# Mutating a nanobody against a Halobacillus dabanensis regulator

The target is a post-transcriptional regulator from Halobacillus dabanensis, or possibly one domain of it: MDRNTLAYYLEDLWSKGFKLSDEDVQFIYFGKNSTNATEWKTIIALRMTLKIQKSFDPSFFISVLEYVSSPHIKQKRQAYEAIESRLSIAETTNH

The starting binder is a 124-residue nanobody: QVQLVESGGSLVQPGGSLRLSCAASGRTFSDYTMGWFRQAPGKEREFVAAISRTGLGTNYADSAKGRFTLSRDNTKNTVYLQMNSLKPDDTAVYYCAASSDFYLNEERFRGDYWGQGTQVTVSS

The two are predicted to dock like this:
Amino acid sequence: MDRNTLAYYLEDLWSKGFKLSDEDVQFIYFGKNSTNATEWKTIIALRMTLKIQKSFDPSFFISVLEYVSSPHIKQKRQAYEAIESRLSIAETTNH
Amino acid sequence: QVQLVESGGSLVQPGGSLRLSCAASGRTFSDYTMGWFRQAPGKEREFVAAISRTGLGTNYADSAKGRFTLSRDNTKNTVYLQMNSLKPDDTAVYYCAASSDFYLNEERFRGDYWGQGTQVTVSS
């Protein structure tokens, strides 16, 4: 079993008490398949959603996934930096 | 810079339909989350709907759910709001907005760029 799979990550979240509904899981796979995202990009989008929103927010998740699924993002560090820089800009925008 | 131009606003009878368009100038339209807002006279601007960059994610205000459909065509740099079953309470100036961040929800949608608005009037 590949430990870098989305399925493994979801099982790990579940074992740690993070409760995702069946509908949430279905939406995560829908997003991955529709964006042609890799497993690790999907995991990053989900992880950042949970970190920032403190819960699974489908609209936020899909917005982030669409962004990081771009083929020019080739490394995990790039994905995290890209997401964080846009969040920083949003938080510091003066109007 | 992005410039947004709404069109399609009209006078329509209750129960009717309209399709609003928002044309964007610029080559980076696909980088933006897009939204529609409306403002009736004497009221605060109200969120209607938002759509993610590729259109996979949407969020609708309760007043719009089931009646309005938001879509986008990134090859034409255009966002569409299909409005069905229109009611007098839908009378407002409708504004298109663009945001460079990830939020689709009303409280967090940051309107970085706005159009001038298009008037929708629903009256018998």

Residues are numbered sequentially along each chain, without an antibody numbering scheme. All structures and binding effects here are computed predictions, and none comes from an experiment.

The site is mostly helical. At the start, the binder's CDR2 loop gathers around target E66, which hydrogen bonds with S52, R53, T54 and L56. In CDR3, F102 lies against a largely hydrophobic target patch that includes F60, V64, Y67, I83 and L87, while Y103 rests on target F60 and L104 on target S59. Each round mutates the best design so far and is judged against it.

## Round 1: T33V

What happens when valine replaces T33 in the binder's CDR1?

Result: Predicted affinity increases, and V33 is kept. Both residues only graze target S63, so the contacts do not explain the gain. Valine has threonine's shape with a methyl in place of the hydroxyl, which may suit a sheltered position.

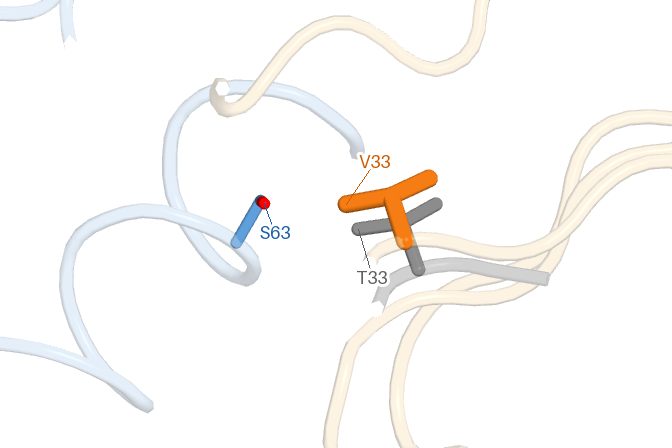
T33V near target S63, with the old side chain in gray, the new one in orange and target residues in blue. The close-ups each come from a single predicted structure, whose polar contacts are dashed; the text follows the consensus of the predictions, so the two can differ.

## Round 2: R53N

How does the shorter, neutral asparagine fare in place of CDR2's R53?

Result: The mutation is predicted to be harmful, and R53 stays. Arginine packs against target Y67 and hydrogen bonds with target E66, including to its backbone. The variant cannot be placed reliably, but asparagine may lack the reach to do both jobs.

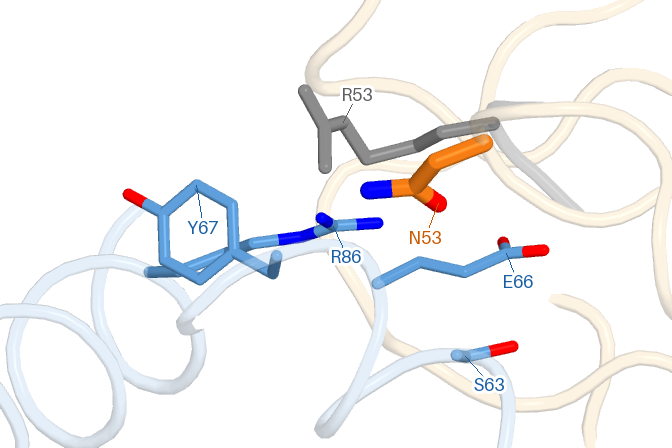
R53N with target S63, E66, Y67 and R86.

## Round 3: G111A

What does adding a methyl group to G111 in CDR3 do?

Result: Predicted affinity rises, so A111 joins V33. Neither glycine nor alanine makes lasting contact with the target. Alanine allows fewer backbone conformations, so it may steady the loop and help indirectly.

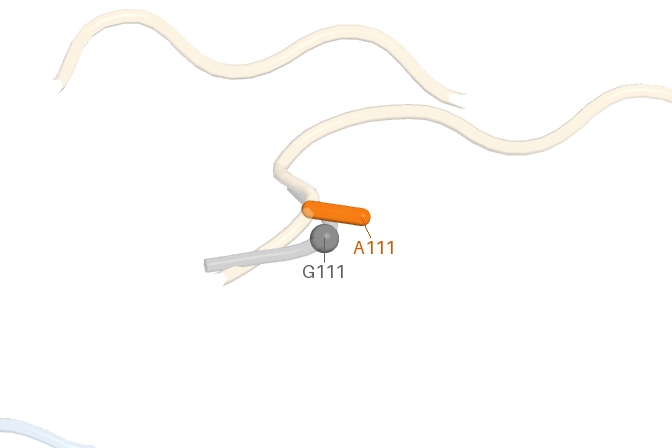
G111A, with no target residue close enough to draw.

## Round 4: L104R

What if CDR3's L104 becomes arginine?

Result: Predicted affinity decreases sharply, and L104 is retained. Leucine packs against target S59, whereas the arginine variant has no dependable pose. A long, charged side chain is probably hard to accommodate where a compact hydrophobic one sat.

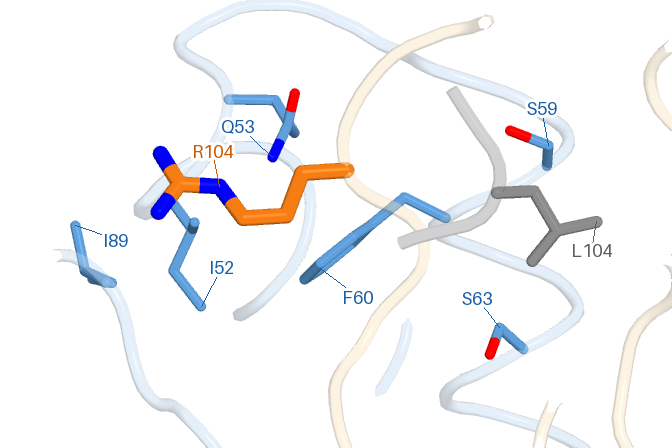
L104R laid onto the earlier design's pose, with target I52, Q53, S59, F60, S63 and I89.

## Round 5: L56E

How does glutamate compare with L56 in CDR2?

Result: It is predicted to be very harmful and is dropped. Leucine packs against target S34, I62 and E66. Glutamate trades the S34 packing for a hydrogen bond and keeps the rest, including the backbone bond to E66. However, it puts a negative charge beside that acidic target residue, where repulsion is likely.

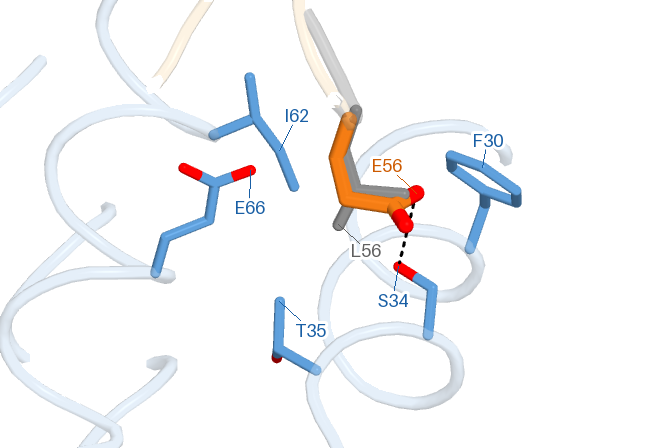
L56E with target F30, S34, T35, I62 and E66.

## Round 6: L56Q

What about glutamine, glutamate's neutral counterpart, at the same position?

Result: Predicted affinity decreases, though less steeply, and L56 stays. Glutamine makes the same contacts as glutamate, including the hydrogen bond to target S34. The pair suggests two costs: losing leucine's hydrophobic packing, and adding a negative charge near target E66.

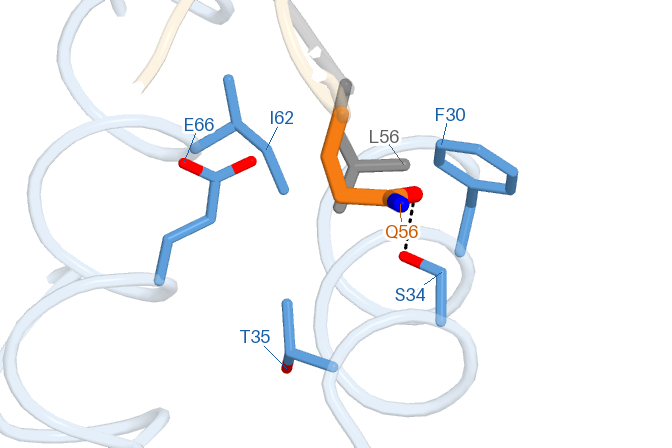
L56Q with target F30, S34, T35, I62 and E66.

## Round 7: R53K

What follows when lysine, also positively charged, replaces the binder's R53?

Result: The swap is predicted to be harmful and is discarded. Lysine keeps the backbone bond to target E66 and packs against that residue, but loses arginine's Y67 packing and a hydrogen bond to S63. The pose shifts, giving binder S52, T58 and D101 new contacts while pulling L56 off target S34 and E66. Escaping the nearby like charge of target R86 apparently does not compensate.

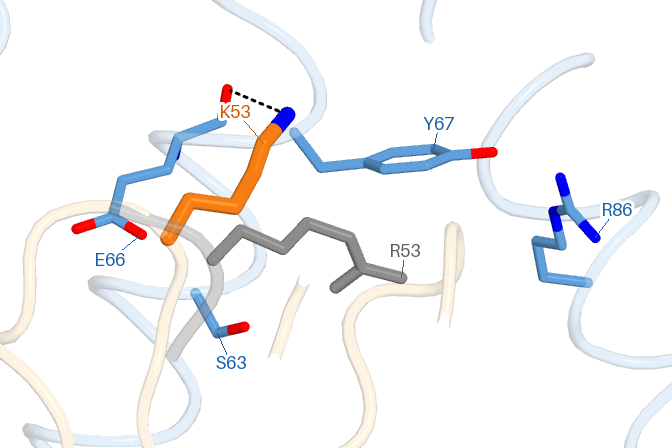
R53K with target S63, E66, Y67 and R86.

## Round 8: D101Y

What is the effect of a tyrosine ring in place of CDR3's D101?

Result: Predicted affinity falls, so D101 remains. Aspartate only brushes target L87, while tyrosine packs against R86, L87 and S88, and binder Y103 gains contact with S88 too. Yet binder F102 loses its packing on L87. The ring may disturb its neighbour's seating, a reminder that more contact need not mean a better design.

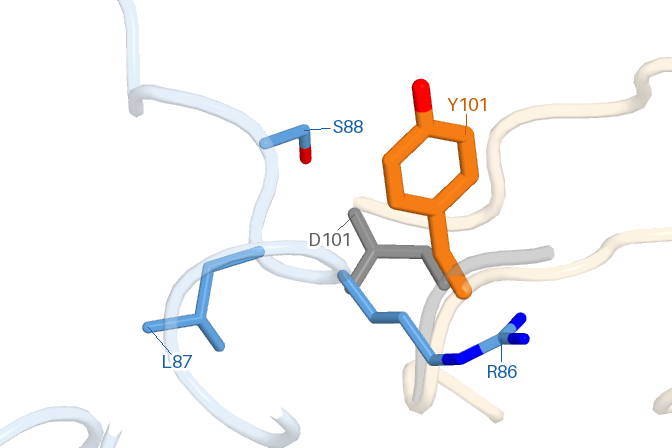
D101Y with target R86, L87 and S88.

## Round 9: D112Y

How does the same substitution fare at D112, near the end of CDR3?

Result: This mutation is predicted to be harmful and is not kept. Either residue makes only glancing contact with target T93. Binder R53 no longer lies close to target R86, which should if anything ease repulsion, so the contacts leave the loss unexplained.

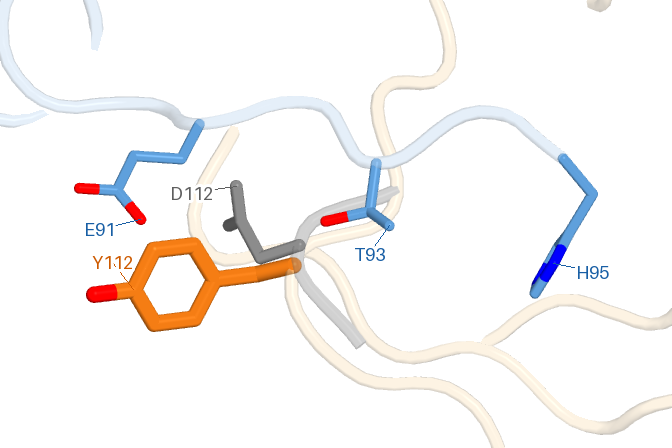
D112Y with target E91, T93 and H95.

## Round 10: F102L

What happens when F102, at the centre of the CDR3 interface, becomes leucine?

Result: Predicted affinity increases, and L102 is carried forward with V33 and A111. Leucine gives up the ring's packing on target F60, S63, I83 and L87, but keeps V64, Y67, R86 and the backbone bond to S63. It adds a backbone-to-backbone hydrogen bond with R86. Elsewhere, binder D31 bonds to target R86 through its backbone, S52 packs on target S63, and D101 on target S88. The smaller side chain may let the loops settle closer.

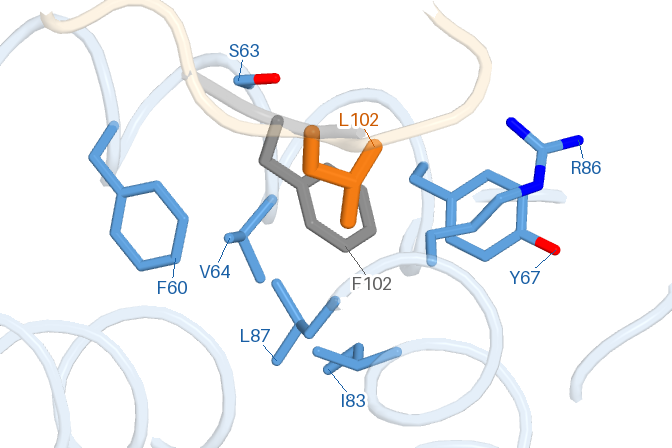
F102L with target F60, S63, V64, Y67, I83, R86 and L87.

## Round 11: R53K

With L102 in place, how does lysine compare with the binder's R53?

Result: Predicted affinity again decreases, and R53 stays. This time lysine packs against both target E66 and Y67 and keeps the backbone bond, while binder Y103 gains a hydrogen bond to target E91. Lost contacts therefore cannot account for both lysine results. Arginine's flat guanidinium group may simply sit better against Y67 than the end of a lysine or asparagine.

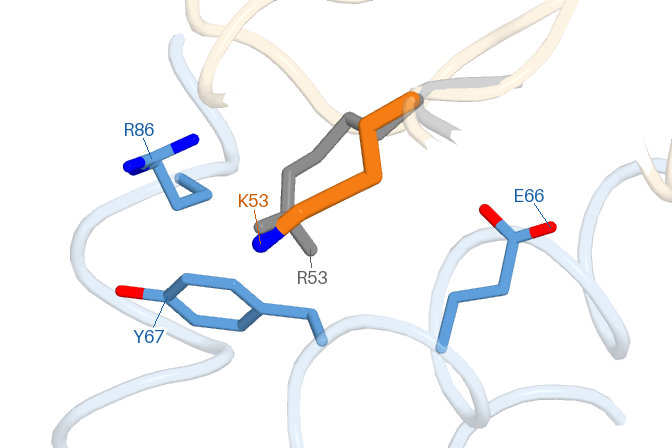
R53K with target E66, Y67 and R86.

## Round 12: G57E

What if the binder's G57, in CDR2, becomes glutamate?

Result: The change is predicted to be strongly harmful and is rejected. Glycine lightly touches target I62 and E66, and the variant yields no trustworthy pose. Added bulk, a charge near E66 or lost backbone flexibility could each be responsible.

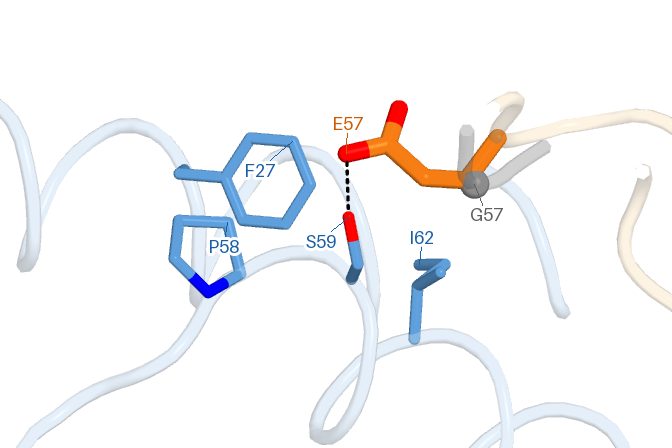
G57E with target F27, P58, S59 and I62.

## Round 13: L102I

How does leucine's isomer, isoleucine, perform at binder position 102?

Result: Predicted affinity drops steeply, so L102 stays. Isoleucine keeps both backbone bonds and packs on target F60, V64, R86 and L87, but misses Y67, which leucine and phenylalanine both reach. Binder S52 also loses its packing on target S63, and D101 its bond to the S88 backbone. Branching next to the backbone probably gives the wrong shape for this spot.

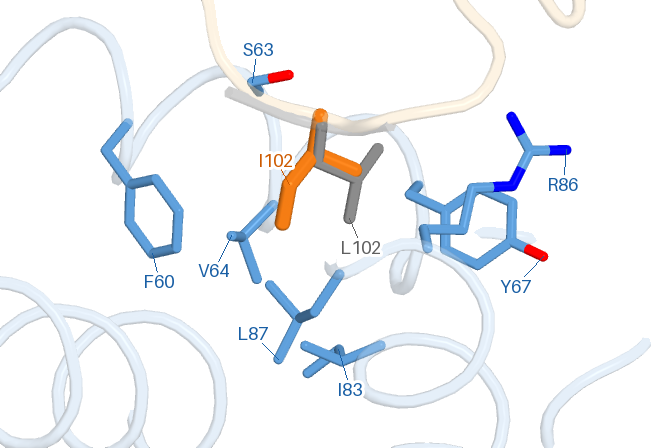
L102I with target F60, S63, V64, Y67, I83, R86 and L87.

## Round 14: Y103F

What does removing the hydroxyl from CDR3's Y103 do?

Result: The mutation is predicted to be harmless, with about the same affinity, and Y103 is left in place. Phenylalanine keeps the packing on target F60 and L87 and adds target I52. Binder N105 gains a hydrogen bond to target Q53, while L56 loses contact with target I62. The hydroxyl appears dispensable.

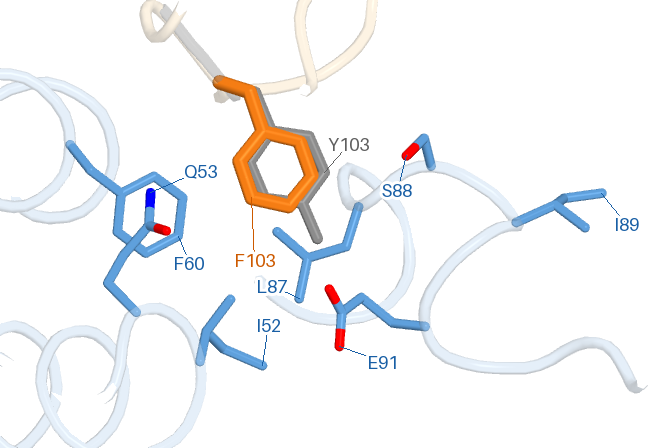
Y103F with target I52, Q53, F60, L87, S88, I89 and E91.

## Round 15: G57R

What about a positive charge, arginine, in place of the binder's G57?

Result: Predicted affinity decreases greatly, and G57 is retained. Glycine's light touch on target I62 and E66 again gives way to an uncertain pose. Since opposite charges both fare badly, limited room or a need for glycine's flexible backbone is a likelier cause than the sign of the charge.

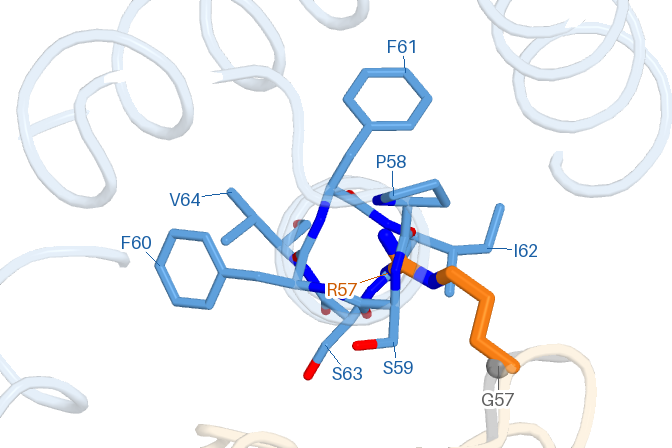
G57R laid onto the earlier design's pose, with target P58, S59, F60, F61, I62, S63 and V64.

## Round 16: T54D

How does aspartate fare in place of T54 in CDR2?

Result: It is predicted to be very harmful, and T54 stays. Threonine packs against target E66 and hydrogen bonds to it through both backbone and side chain. The variant has no reliable pose, but replacing a hydroxyl donor with a carboxylate probably turns attraction into repulsion.

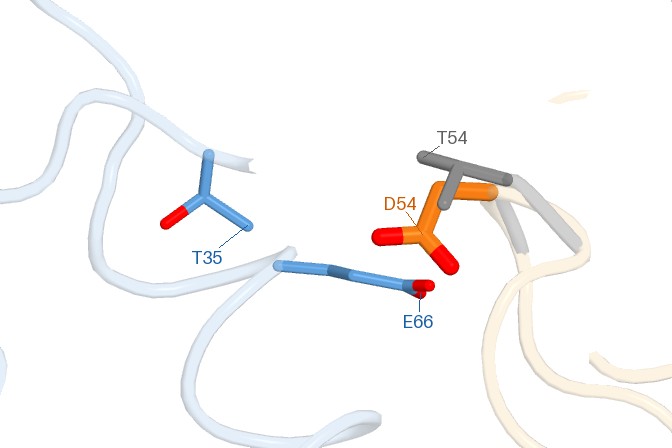
T54D laid onto the earlier design's pose, with target T35 and E66.

## What this target wants from a binder

The best design, from round 10, carries T33V + F102L + G111A: QVQLVESGGSLVQPGGSLRLSCAASGRTFSDYVMGWFRQAPGKEREFVAAISRTGLGTNYADSAKGRFTLSRDNTKNTVYLQMNSLKPDDTAVYYCAASSDLYLNEERFRADYWGQGTQVTVSS

Its predicted affinity is far higher than that of the starting design, and its interface is modelled with moderate confidence.

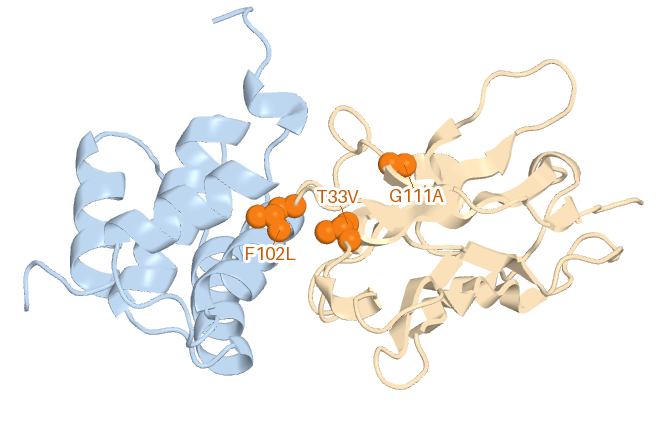
The final complex, with the target in pale blue, the binder in pale orange and side chains that differ from the start as orange spheres.

In CDR2, the predictions favor surrounding target E66 with hydrogen bond donors, including the hydroxyls of S52 and T54. They prefer arginine at binder position 53, against target Y67, hydrophobic leucine at 56, and glycine at 57.

In CDR3, they favor leucine at 102, packed against target V64, Y67 and R86 and anchored by backbone bonds. Aspartate at 101 hydrogen bonds to target S88, position 103 accepts tyrosine or phenylalanine against target F60 and L87, and leucine suits 104. Valine at 33 and alanine at 111 are predicted to be helpful despite little or no target contact.

The predictions argue against acidic side chains near target E66, long side chains at binder position 57, isoleucine at 102, arginine at 104, and tyrosine at 101 or 112. Across the site, they reward shape and charge that fit more consistently than they reward extra contacts.